Interviewer: The target is a DUF982 domain-containing protein from unclassified Chelativorans, possibly a single domain of it: MYNPSAKTVLHSVFTGMQIGAWSEPVLIRIGGPGGATDNVDSALEAIQVLVHQWPVHGGALHAEALAICFDVVDGNPDIEAARAAFIAAAEEADILA

The starting nanobody, numbered sequentially along its chain, is: QVQLVESGGGLVQAGGSLRLSCAASGSFPAVSVIGWYRQAPGKERELVAAIHYTRNEIYADSVKGRFTISRDNAKNTVYLQMNSLKPEDTAVYYCNFANQLYGQYRPAPLIYWGKGTPVTVSS

Structure prediction before any mutation:
């Protein structure tokens, strides 16, 4: 029996919880062409990226992604909507890998 | 319907301070995030600061320690206190707030934006 959630469940129990963890990582490339790829695995991680690592050319979709990711961190169960919003913002900012 | 109006912008010398206000009129929806963005000439809009209704304030690295976001006790106004201003802070400043999502419900618009208030910091 495949149990892909075992590591995620363990993290939640031990306060290393990855709040708003989504189904598939989002790959981004901070630092432009030739930069390293980073995985973003959750709404909480997405918020850190949106606030601290976002390129200077944000846009309207940045605010939407930030808001939806915060809403998920606060308990909204639609985690995949946050993932989709983060992807759209990353595309707008030209950092989606 | 919510309308957001920014005020408090203007011309200030480097090292000075300004306090921006963002007043909301109409019904105040269930709010997830209230934010300040800015757009400098020839650039795209960028995050300055945001305040989440259940969490602390967040700041762009370029303004941290100089800017403070806060809410009025009446809860219809958000402020951005800008201290130690630099010429690179010159921009039109926009407030926004975002509605909360409930499951698949998506309010329209998700984001309300103000009209902007210009800030010029001279050297």

Designer: All the structures and binding effects here are inferred by computation, not measured.

Interviewer: What happens with S32M, H52R and L101N, one swap in each of the binder's CDR loops?

Designer: That design is a far poorer predicted binder, with no reliable pose. In the baseline, binder H52 lies against target F70 and hydrogen-bonds to D74, while L101 rests on target I68 and bonds to D71 through its backbone. S32 is marginal. Losing either of the closer contacts could matter, but the swaps can't be separated.

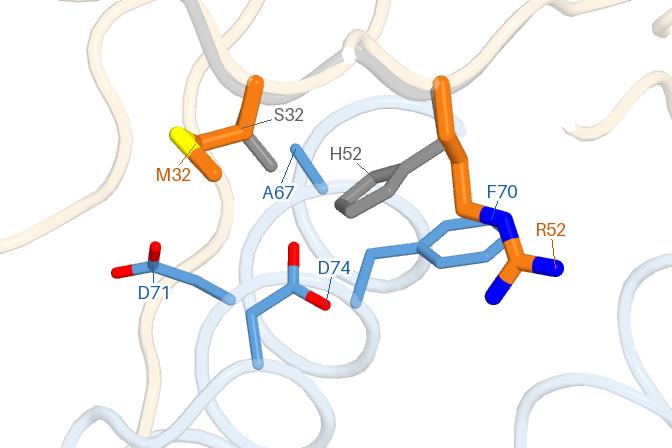
H52R and S32M, overlaid on the earlier pose near target F70, D71 and D74, with old side chains gray, new ones orange and target residues blue. In every panel, a dashed line is a polar contact in that particular model; a bond that most other predictions lack is treated as absent in the text.

Interviewer: And Y102V alone, in CDR3?

Designer: It is a much poorer predicted binder, and the model can't place it with confidence. The tyrosine only grazes target N76, so its contacts don't explain the loss.

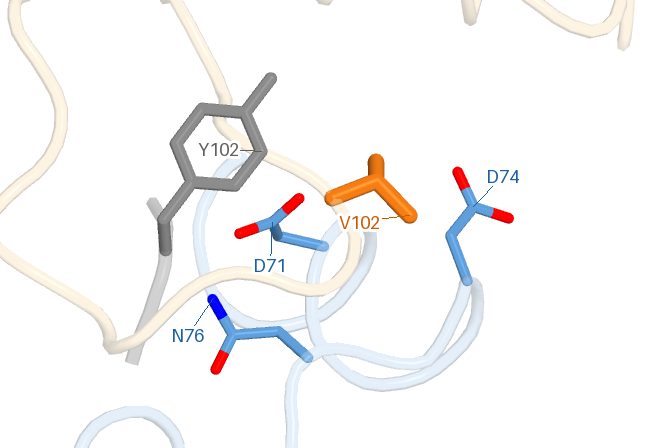
Y102V, overlaid on the earlier pose near target D71, D74 and N76.

Interviewer: How about H52I in CDR2, with Q104N and I111F in CDR3?

Designer: Again a far poorer predicted binder, without a dependable pose. Isoleucine can't make the histidine's hydrogen bond to target D74, which is one possible cause. But binder I111, which sits against target E64, changes too, as does Q104, which brushes D78.

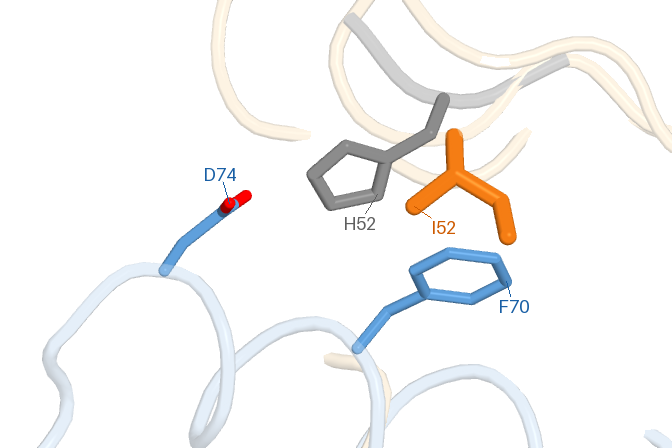
H52I, overlaid on the earlier pose beside target F70 and D74.

Interviewer: What does T54N do in CDR2?

Designer: It makes a poorer predicted binder, with its placement uncertain. The threonine hydrogen-bonds to target D74. Asparagine can donate such bonds too, so its shape may suit the site less well, though no trustworthy structure confirms that.

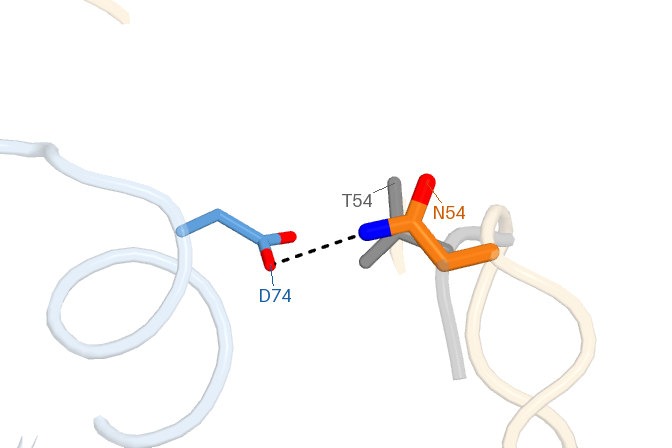
T54N beside target D74.

Interviewer: What about H52S with Q100R?

Designer: This is a far better predicted binder and becomes the baseline. Serine keeps the contact with target F70 and the hydrogen bond to D74. In CDR3, R100 only skims target D71, as the glutamine did.

Elsewhere, binder Y53 gains a backbone bond to D74, while framework E44 and R45 gain contacts with target V56 and G58, respectively. Binder Y37 and L101 each lose a hydrogen bond. The smaller serine may let CDR2 settle around D74, but arginine's charge could also help beside this acidic helix.

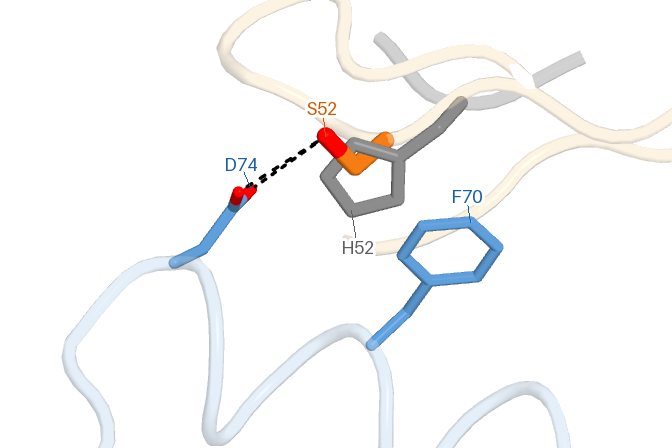
H52S beside target F70 and D74.

Interviewer: With those two in place, how do S32D, I58T and Y59T fare?

Designer: They give a much poorer predicted binder. Aspartate puts a negative charge beside target D71. In CDR2, I58 covers target I47, Q48, V51 and F70, whereas the smaller, polar threonine reaches only the last two. Binder position 59 stays peripheral. Repulsion and lost packing are both plausible causes.

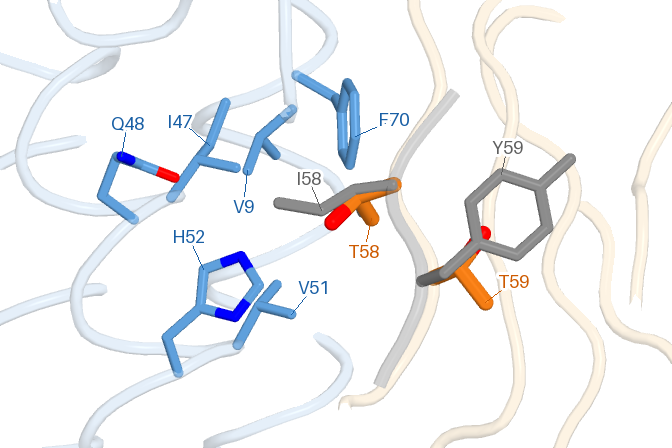
I58T and Y59T near target I47, Q48, V51, H52 and F70.

Interviewer: And S32A with I58V?

Designer: It is a comparable predicted binder, so the baseline stays. Alanine touches target D71 as serine does. Valine gives up target I47 and Q48 but keeps V51 and F70, and binder N56 loses a bond to D74. Those contacts seem dispensable here, unless the alanine compensates.

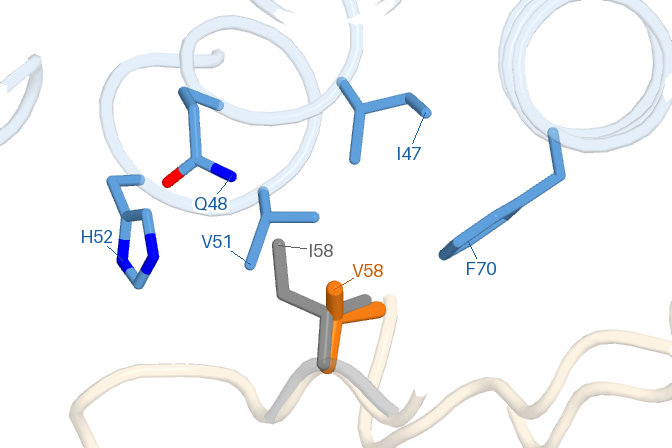
I58V near target I47, Q48, V51 and F70.

Interviewer: What comes of Y59L and I111W?

Designer: A poorer predicted binder. Tryptophan spreads from target E64 onto A63 and A67, while leucine, like the tyrosine, hardly meets the target. Meanwhile binder S52 loses contact with target F70. The bulky ring may shift the fit, though the leucine can't be excluded.

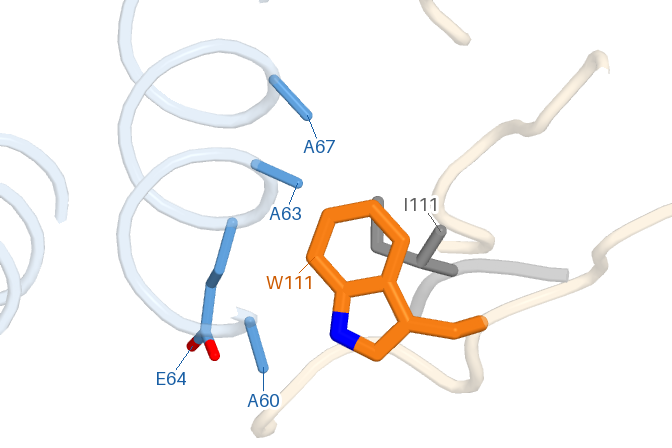
I111W near target A63, E64 and A67.

Interviewer: What about S32E by itself?

Designer: The result is a poorer predicted binder. Glutamate still touches target D71, but brings its negative charge close to both D71 and D74. Binder R100 and P109 gain contacts, evidently not enough. As a single swap, this is clearer support for repulsion at that spot.

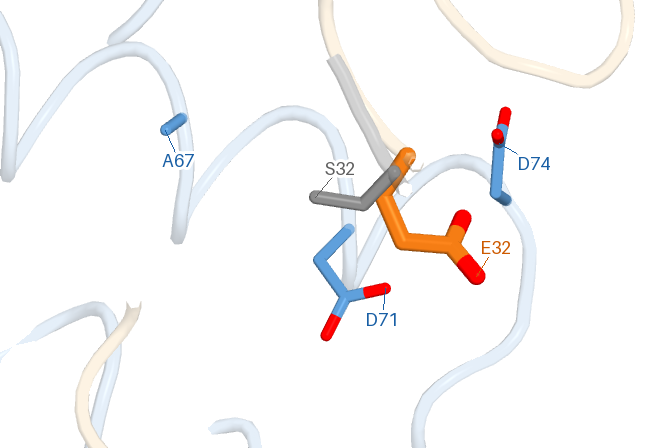
S32E near target A67, D71 and D74.

Interviewer: And T54K?

Designer: That makes a better predicted binder, and it is carried forward. Like threonine, lysine lies against target D74 and bonds to it through its own backbone. Its side chain, however, now bonds to D74's backbone. A positive charge probably suits this acidic area, although no salt bridge appears.

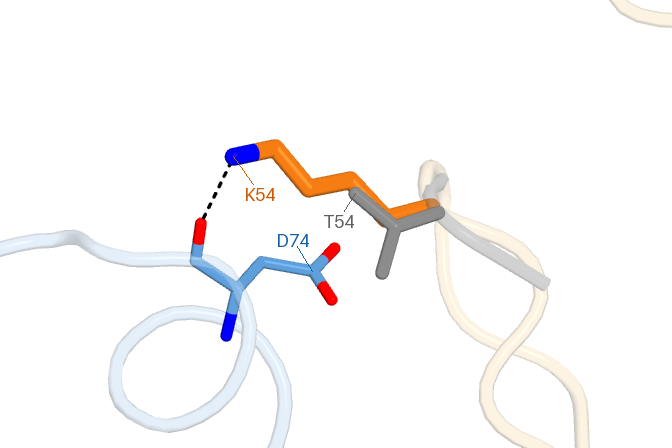
T54K beside target D74.

Interviewer: How does that baseline take S52T, P107R and A108K?

Designer: It becomes a far poorer predicted binder, with no convincing pose. In CDR3, A108 sits on target E64 and P107 just reaches I68, so positive charge might look attractive there. But replacing proline could loosen the loop, and threonine adds a methyl group where S52 meets target F70 and D74. The cause remains open.

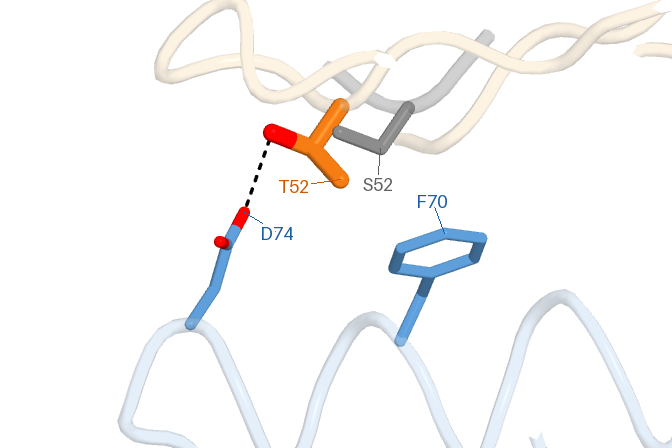
S52T beside target F70 and D74.

Interviewer: And S52T with Y53F and I58V, all in CDR2?

Designer: Also a much poorer predicted binder. Threonine keeps serine's contacts, but F53 lacks the tyrosine's backbone bond to target D74, and valine again gives up I47 and Q48. Binder S32 and L47 lose bonds to target D71 and H57, while Y37 gains contacts. Since valine was tolerated alongside S32A, suspicion falls more on the other two swaps, which may displace the loop.

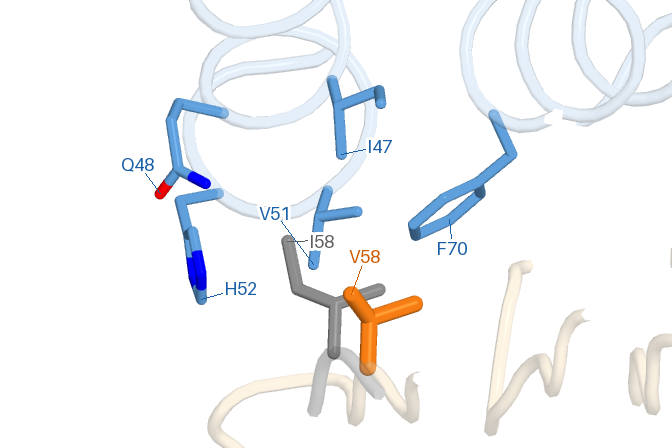
I58V near target I47, Q48, V51 and F70.

Interviewer: What happens with S32K, A108I and I111V?

Designer: Together they yield a poorer predicted binder. Lysine touches target D71 without serine's hydrogen bond. I108 leaves target E64, and V111 keeps E64 but loses A63. Binder Y102 also loses its hold on target I68 and D71. A looser CDR3 may be responsible, and adding an opposite charge beside D71 isn't enough here.

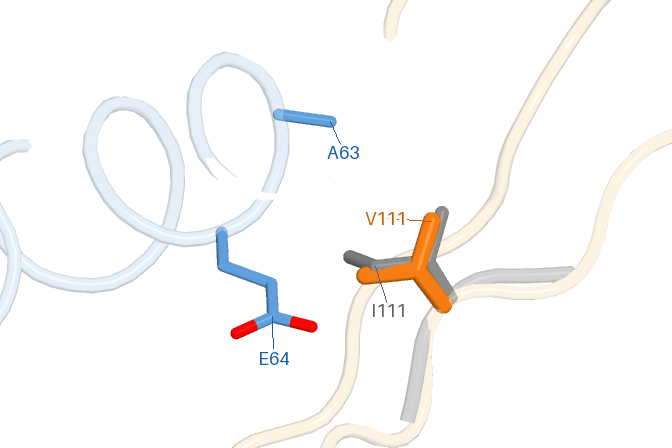
I111V near target A63 and E64.

Interviewer: What about A50S and S52G in CDR2?

Designer: This design is a far poorer predicted binder that finds no reliable placement. Glycine removes the hydroxyl that bonds to target D74 and may make the loop floppier. Serine adds polarity where A50 lightly meets the hydrophobic target residues L66 and F70. Either could hurt.

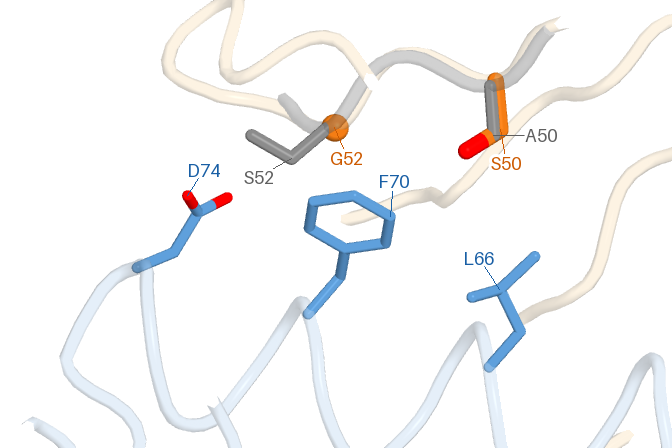
A50S and S52G, overlaid on the earlier pose near target L66, F70 and D74.

Interviewer: And S32G and V33A in CDR1, with Y102E?

Designer: We get a better predicted binder, which takes over as the baseline. Glycine gives up serine's bond to target D71, while alanine keeps valine's contacts with A67 and F70. E102 loses the tyrosine's contacts with target I68 and D71 and only skims N76.

In exchange, binder L101 settles on I68 and bonds to D71 through its backbone, and R45 adds a bond to target G58. Smaller side chains may make room for that arrangement, but no single swap can take the credit.

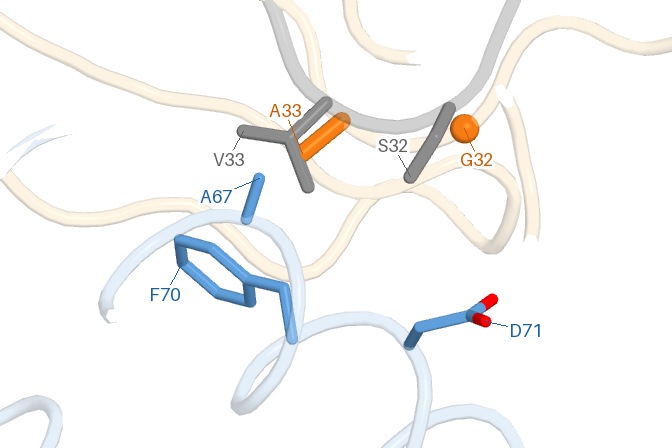
V33A and S32G near target A67, F70 and D71.

Interviewer: What does G103V do in CDR3?

Designer: It is neither a better nor a poorer predicted binder, and the glycine stays. G103 only grazes target N76 and D78, and valine makes no lasting contact. Binder Y37 gains a bond to target H62, with no evident benefit.

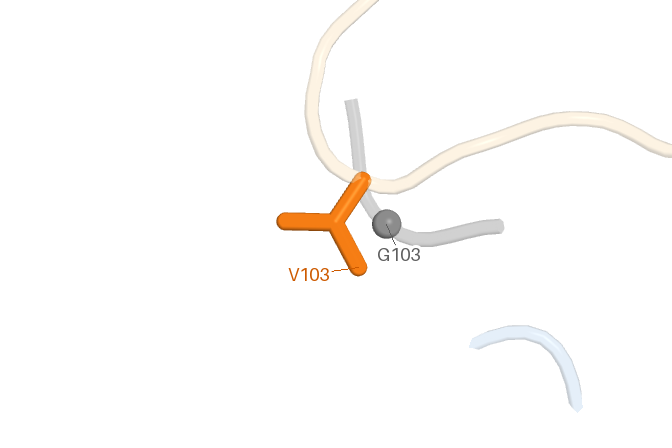
G103V, with no target residue close enough to be drawn.

Interviewer: How about A50P, S52F and I111A?

Designer: That is a far poorer predicted binder, lacking a credible pose. Phenylalanine can't make serine's bond to target D74 and may crowd F70. Proline could distort the strand entering CDR2, and alanine shortens the side chain resting on target E64. Their effects can't be told apart.

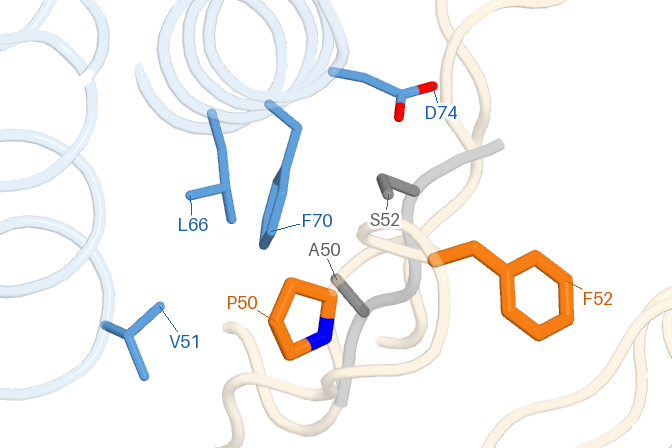
S52F and A50P, overlaid on the earlier pose near target V51, L66, F70 and D74.

Interviewer: Which design comes out best overall?

Designer: The one carrying S32G, V33A, H52S, T54K, Q100R and Y102E. It is a far better predicted binder than the start, with a confidently modelled interface.

Its sequence is: QVQLVESGGGLVQAGGSLRLSCAASGSFPAVGAIGWYRQAPGKERELVAAISYKRNEIYADSVKGRFTISRDNAKNTVYLQMNSLKPEDTAVYYCNFANRLEGQYRPAPLIYWGKGTPVTVSS

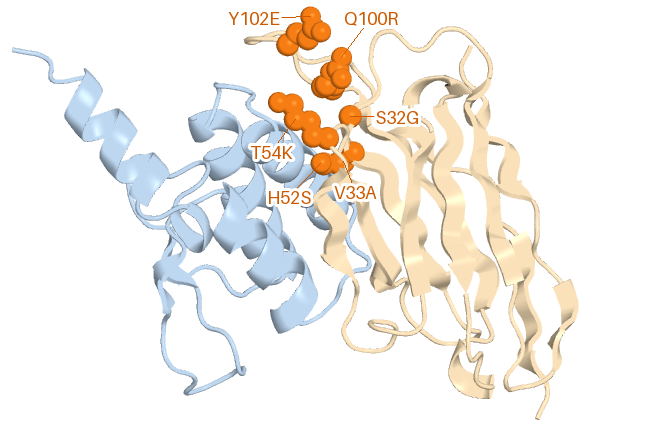
The whole final complex, with the target pale blue, the binder pale orange and side chains that differ from the start as orange spheres.

Interviewer: So what does this target want from a binder?

Designer: The predictions favor hydrogen-bond donors around target D74: binder S52 and N56, plus the backbones of Y53 and K54. Lysine at 54 is the one gain traced to a single swap. Every design replacing S52 does much worse, though always with other swaps present.

They also favor nonpolar cover along the target's helices. Binder A33 and I58 meet target F70, L47 meets V51 and L66, and L101, L110 and I111 lie across I68 and E64. In the framework, Y37 and W113 rest on target A63, R45 and L47 bond to the loop at H57 and G58, and D61 bonds to target H52.

Binder position 32 does best small and uncharged, and acids there are to be avoided, probably because target D71 and D74 are so close. Asparagine at 54 and valine at 102 each hurt on their own. Extra contact is no guarantee either, since the design with tryptophan at 111 covers more of the helix yet is a poorer predicted binder.